# Designing a minibinder against L-threonylcarbamoyladenylate synthase

The target is L-threonylcarbamoyladenylate synthase from Candidatus Ornithospirochaeta, possibly a single domain of it.

Target sequence: MADIIAYSPESAEEIGKRLRMGQVGILPCDTIYGLSAKVGECYAERLYEIKNRPQSKSFITLMTKEQLSASSLYVPSDLMQRWPAPLTAILKDKDGSTHAVRVPSDSFLQLVLPISGPIYSTSVNFSGEKSLLTFNDILPVFSSLVDFIVEAPDVKGGMASTLIDATQEPYKIIRQGAYII

Starting binder sequence: MNKNMTEDEFLRAFKAFQETDDAEAYKELVEALGKEAVDILNMVGEDLTDEDALEAFRRYRASQ

The predicted pose of the binder on its target:
């Protein structure tokens, strides 16, 4: 059964350390709860198994600007200037692969990410089902599947991030969220 | 490129590809949008509503 952790700035260090150790957790990720694990093939495999998600589908990666700058991704300078923002961009890596990334503006995530390193984030649902949005809906379904759940106030369900294909210019908007680009 | 694909045809093909990796659906999508666009939409397809997917289709078509 998952450990329940209070949602506060004081918990960010514990949460970051758990993620860095390879735990899978559910925590607030900008506009909704996110199912998260640190970046790495074996940690992604846990997320795919938990969700029954096809491995051809990617997860969004959350990171700080500093972590993004240190990465192997080709990051257009105008996007780097726009971040942090509710903007997810699909970028090319030096190895020719593509990745969906965001530098979140959320202050809680900005405390967690420097400790955890980059993390995957995906909706709290099984593949093909609607996202669960509240702690009370999430707990009975996912408590046996994850290592921890952060108990936060109900998220209002604001617009998802704006999602763009930034692998070539001009960028293509795939999903228009609240962020105007 | 197959510039005649309708929005209904796109959505049916995209959902068939998403759900079953249907090779004929993939071929039709690639003919309409190009391989790179289709692979990008597949990569994030679990995060898209039907309306999101249709809007992305419109935007990719307009840029060609």

None of these binders was made or assayed, so every structure and binding effect here is a prediction.

## 1. E19N and Y60F

What happens when the starting binder receives E19N in helix 1 and Y60F in helix 4?

Computed binding goes up, and this mutant becomes the baseline. Binder E19 had no steady contact, whereas N19 hydrogen-bonds to the backbone of target G128. Lacking tyrosine's hydroxyl, F60 gives up a hydrogen bond to target D165 and rests against the hydrophobic I174. The pose also shifts, bringing binder D21 to target S56 and K57, so neither substitution can be credited alone.

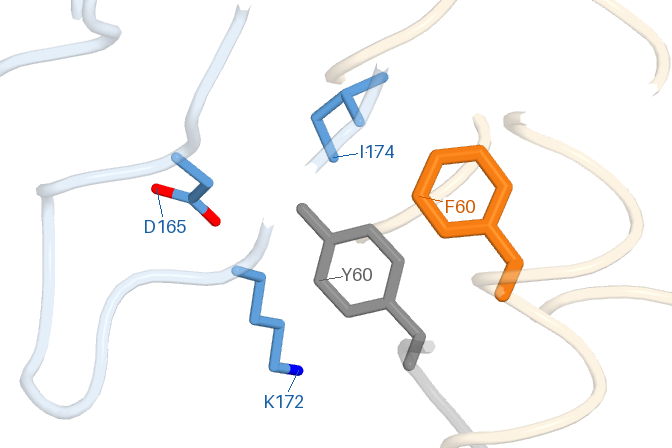
Y60F near target D165, K172 and I174, with the old side chain gray, the new one orange and target residues blue. In every panel, a dashed line is a polar contact in that particular model; the text follows the consensus of the predictions, so the two can differ.

## 2. E46S and L48V

How do E46S in helix 3 and L48V in the following loop affect binding?

The result is a large predicted loss. Binder E46 formed salt bridges with target K51 and R53, which the small, neutral serine replaces with hydrogen bonds to R53, T122 and S123. Position 48 only grazes the target either way. Weaker charge pairing may contribute, but valine could also disturb the loop.

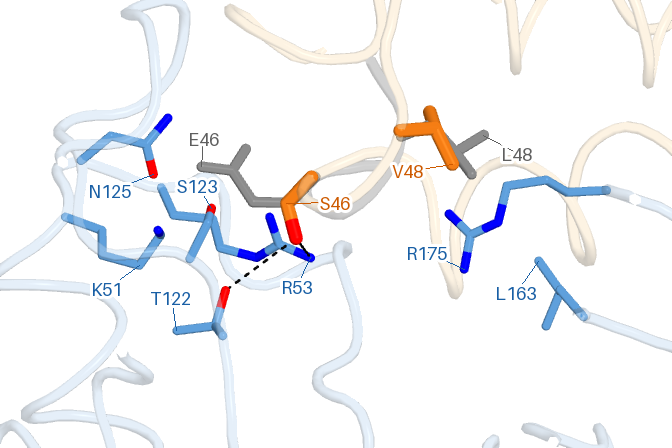
E46S and L48V with target K51, R53, T122, S123 and R175.

## 3. I40R and E46Q

What follows from I40R and E46Q, both in helix 3?

Computed binding is essentially unchanged, and the baseline stays. Binder R40 trades isoleucine's contact with target I174 for a salt bridge to D165 and a hydrogen bond to T167. Q46 still lies against target R53 but cannot form salt bridges. A gain at one position may offset a loss at the other.

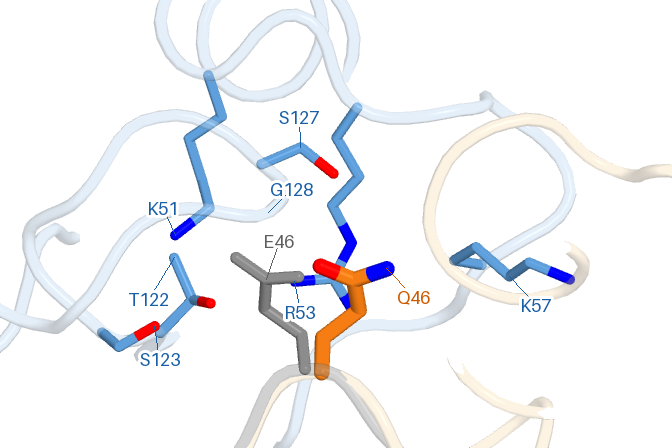
E46Q with target K51, R53 and S127.

## 4. D21L and D52Q

How does the binder fare with D21L, in the loop after helix 1, and D52Q in helix 4?

It is a far poorer predicted binder. D21 hydrogen-bonded to target S56 and paired with K57, while leucine merely touches Q55. Q52 stays against target R175 but loses the salt bridge. Each substitution removes an acid from a basic partner, a plausible cause of the drop.

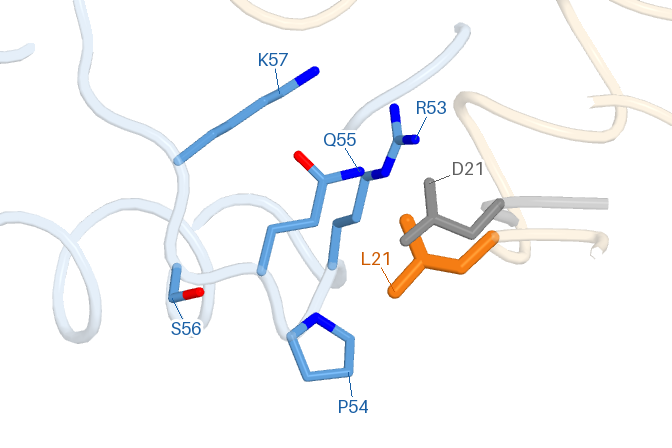
D21L with target P54, Q55, S56 and K57.

## 5. F17W, E46D and E55K

What is the effect of F17W in helix 1, E46D in helix 3 and E55K in helix 4?

Computed binding goes down sharply. Binder W17 meets target K57 much as phenylalanine did, and D46 keeps the salt bridges to K51 and R53. K55, however, loses glutamate's contacts with target R175 and the Q176 backbone. Placing a positive charge near that arginine is a likely culprit, though it is not tried alone.

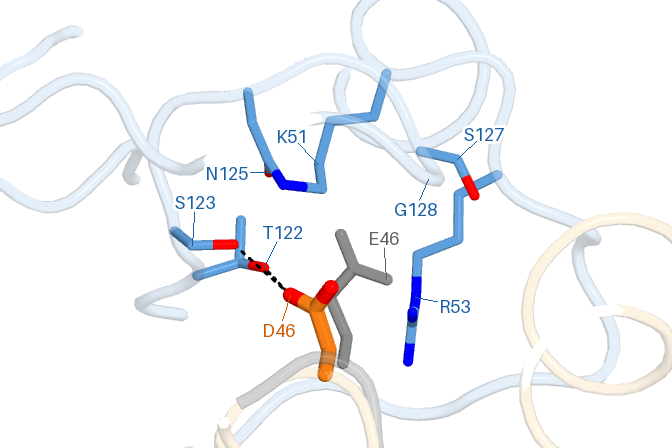
E46D with target K51, R53, T122 and S123.

## 6. A37N, M43Q and E46D

What comes of combining A37N, M43Q and E46D in helix 3?

This is a predicted gain, and all three substitutions enter the baseline. Binder N37 reaches target K172 with a hydrogen bond that alanine could not offer. Q43 exchanges methionine's broad packing for hydrogen bonds to target S58 and T98. D46 loses the salt bridge to target K51, keeps the one to R53 and bonds to T122. The credit cannot be divided, but E46D is evidently compatible with improvement.

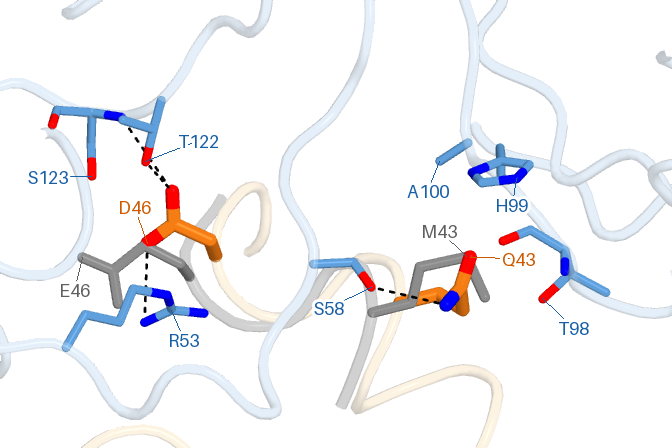
E46D and M43Q with target R53, S58, T98 and T122.

## 7. N19K and I40E

Do N19K in helix 1 and I40E in helix 3 help or hurt?

This mutant is expected to be a much weaker binder. K19 only brushes the target loop where asparagine bonded to S127 and G128. E40 gains a salt bridge to target K172, but abandons hydrophobic contacts with I90 and I174 and sits close to the acidic D165. Repulsion there would fit the earlier tolerance of arginine.

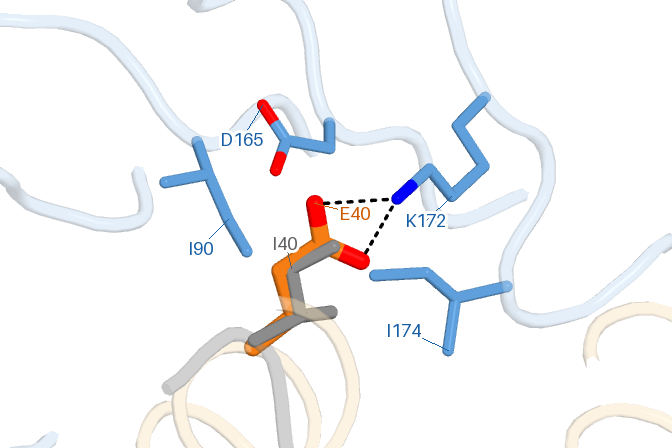
I40E with target I90, D165, K172 and I174.

## 8. F17V, Q43A and D46L

What happens with F17V in helix 1 plus Q43A and D46L in helix 3?

Computed binding falls steeply. Binder V17 keeps the backbone hydrogen bond to target K57 but no longer packs against it. A43 touches target I90 and cannot bond to S58 or T98, while L46 meets R53 with neither a salt bridge nor the bond to T122. Nonpolar contact seems a poor replacement for these interactions.

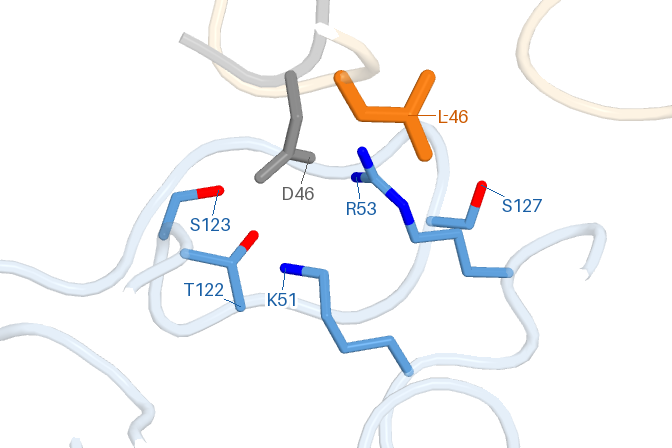
D46L with target K51, R53 and T122.

## 9. Q43L, D46H and L48R

How does the binder respond to Q43L and D46H in helix 3, with L48R in the next loop?

It suffers a large predicted loss. No reliable binding pose emerges, so new contacts cannot explain the result. The substitutions remove the groups that bonded to target S58 and T98 and paired with R53, and may bring a positive charge near target R175.

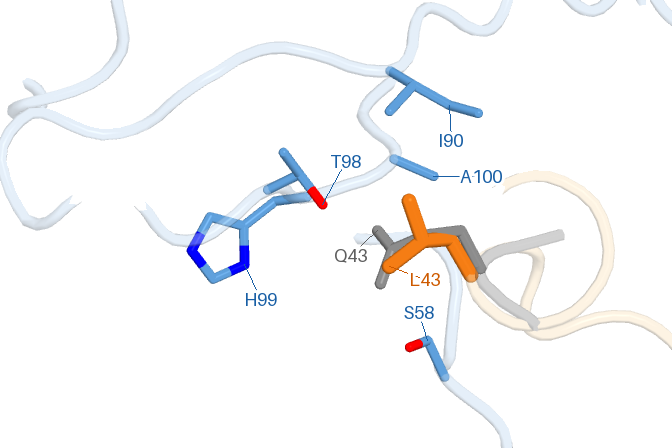
Q43L with target S58, I90 and T98.

## 10. Q18F and D46H

What if D46H is instead paired with Q18F in helix 1?

The mutant is a poorer predicted binder. Like glutamine, binder F18 lies against target K57, and it also touches R53. H46 hydrogen-bonds to target R53 and the S58 backbone and contacts F59, but the salt bridge is gone, as is that between binder D47 and target R175. The added contacts apparently do not compensate.

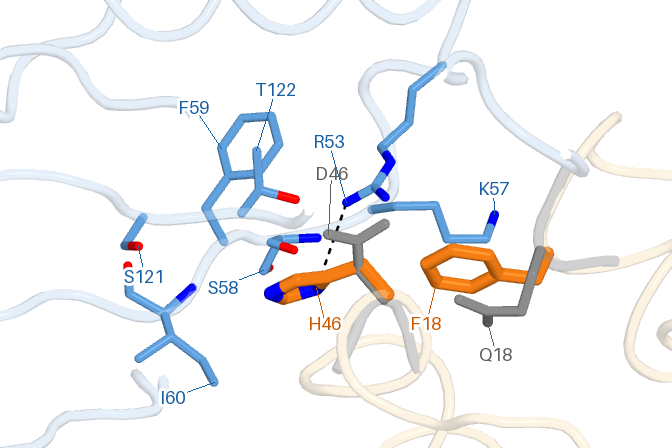
D46H and Q18F with target R53, K57, S58 and F59.

## 11. Q43N and R59A

What do Q43N in helix 3 and R59A in helix 4 do?

Computed binding drops a long way. The shorter binder N43 preserves hydrogen bonds to target S58 and T98. A59 scarcely reaches target I173, whereas arginine's long side chain lay along I173 and I174. That lost packing may matter, as may the disappearance of binder D47's salt bridge to target R175.

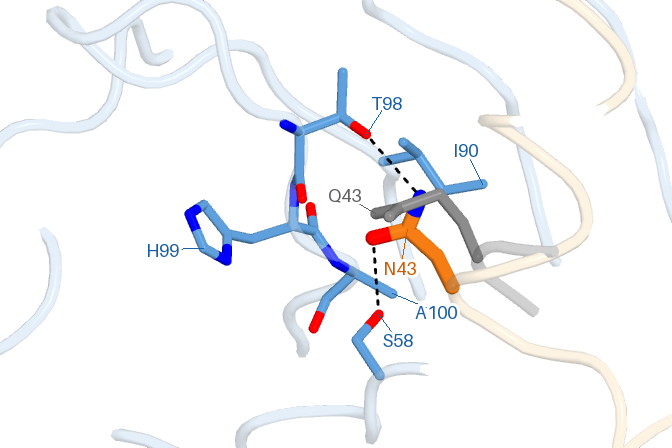
Q43N with target S58, I90 and T98.

## 12. N42D

What is the effect of N42D alone, in helix 3?

The mutant is expected to be a stronger binder and becomes the baseline. N42 hydrogen-bonded to target K57 and the backbone of S56 and S58. Aspartate, similar in shape but charged, forms a salt bridge with K57 instead, which probably drives the gain. Binder Q18 also moves from target K57 to hydrogen-bond with R53.

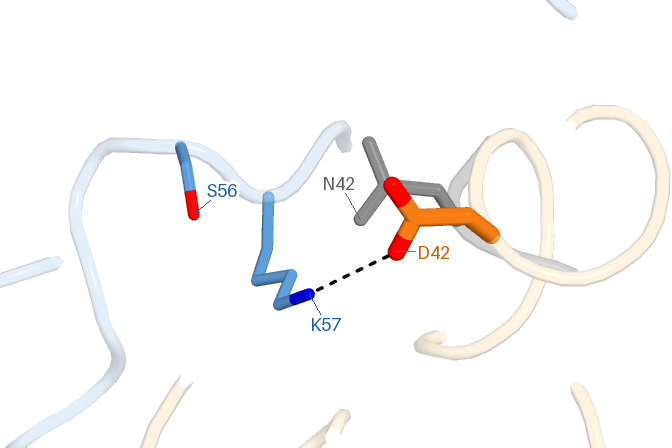
N42D with target S56 and K57.

## 13. E36D and V44A

How does shortening side chains in helix 3, through E36D and V44A, turn out?

Computed binding goes down. Binder D36 withdraws from the like-charged target D165, which should if anything help. But valine nestled among target I90, L163 and I174, and A44 reaches only L163. An underfilled hydrophobic patch is the likelier explanation.

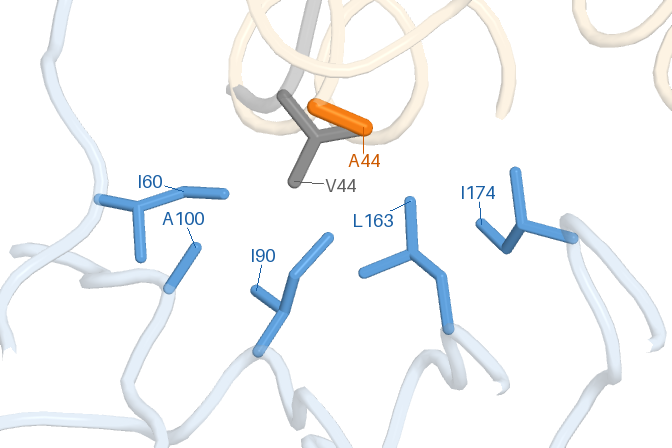
V44A with target I90, L163 and I174.

## 14. N19E

What happens when N19E restores the original residue in helix 1?

Predicted binding holds about level, and the baseline keeps N19. Binder E19 rests against target G128 without asparagine's hydrogen bonds to S127 and G128. Those bonds therefore seem to add little in this setting.

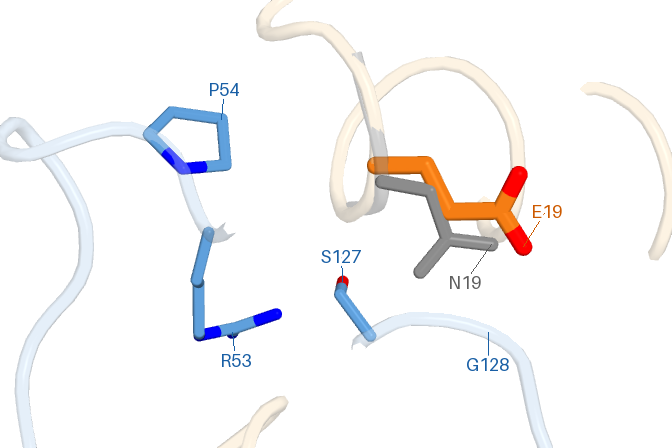
N19E with target S127 and G128.

## 15. T20V and D21Q

How do T20V and D21Q, where helix 1 runs into a loop, affect binding?

They bring a large predicted loss. Binder position 20 only skims target P54 before and after. Q21 still touches P54 but loses the hydrogen bond to S56 and the salt bridge to K57. Together with D21L, this points to a need for aspartate, although neither replacement is tried alone.

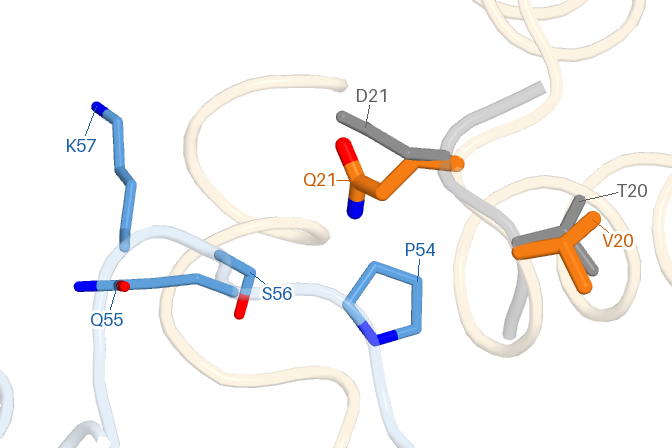
D21Q and T20V with target P54, S56 and K57.

## 16. D52E

What does D52E, in helix 4, do by itself?

The mutant is a much poorer predicted binder. E52 retains both the packing and the salt bridge with target R175, so its own contacts do not explain the drop. The longer side chain may nudge the binder out of position, since Q18 loses its bonds to target R53 and Q43 its packing against T98.

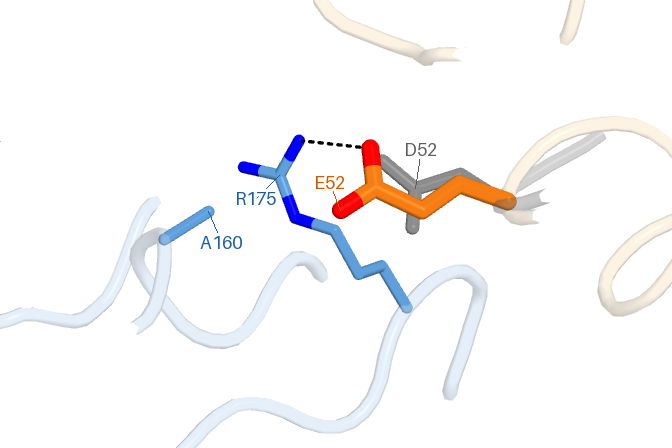
D52E with target A160 and R175.

## 17. N19T and D46I

What results from N19T in helix 1 and D46I in helix 3?

Computed binding goes down markedly. Binder T19 makes only glancing contact with target S127 and G128. I46 lies against target K51, R53 and F59 but forfeits the salt bridge to R53 and the hydrogen bond to T122. Since N19E was tolerated, a hydrophobic residue at this polar site is the stronger suspect.

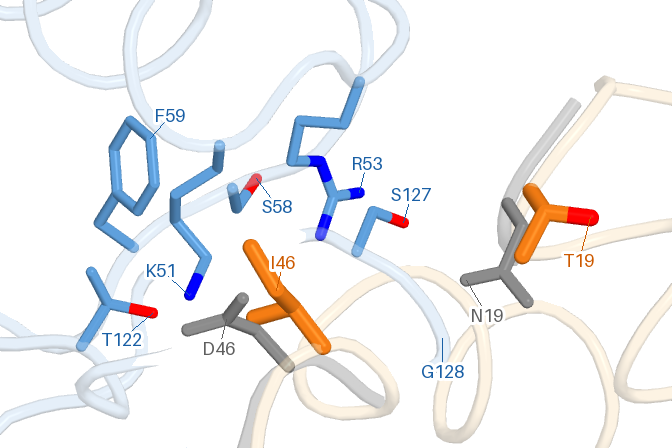
D46I and N19T with target R53, F59, T122, S127 and G128.

## The best design and what the target wants

The best design is mutant 12, which carries E19N, A37N, N42D, M43Q, E46D and Y60F. It is a far better predicted binder than the start, with a confidently modelled interface.

Final binder sequence: MNKNMTEDEFLRAFKAFQNTDDAEAYKELVEALGKENVDILDQVGDDLTDEDALEAFRRFRASQ

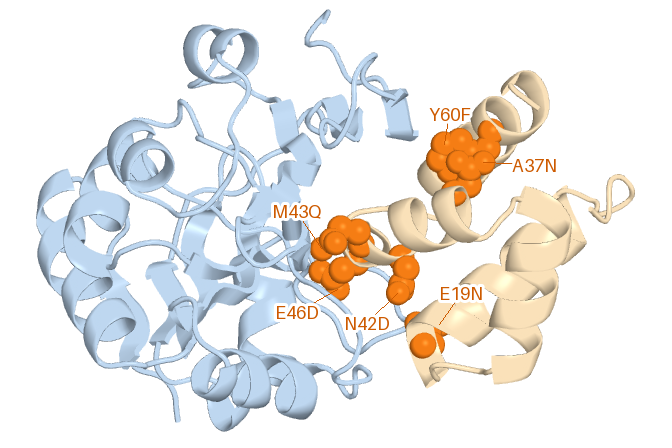
The whole final complex, with the target pale blue, the binder pale orange and side chains that differ from the start as orange spheres.

The predictions favor short acidic side chains facing the target's basic residues: binder D21 and D42 at K57, D46 at R53, and D47 and D52 at R175. Single substitutions give the clearest evidence, with aspartate preferred to asparagine at 42 and to glutamate at 52.

They also favor hydrophobic cover for the target's strands, from binder V44 against I90, L163 and I174 and from the long R59 side chain against I173. Binder Q43 suits the target hydroxyls of S58 and T98, while N37 and F60 meet K172. Position 40 accepts isoleucine, or arginine alongside E46Q, and position 19 takes asparagine or glutamate.

Lengthening binder D52 is disfavored. On the less certain evidence of combined substitutions, so are removing the acid at 21, placing hydrophobic residues at 46, putting an acid at 40 or lysine at 55, and trimming 44 or 59 to alanine.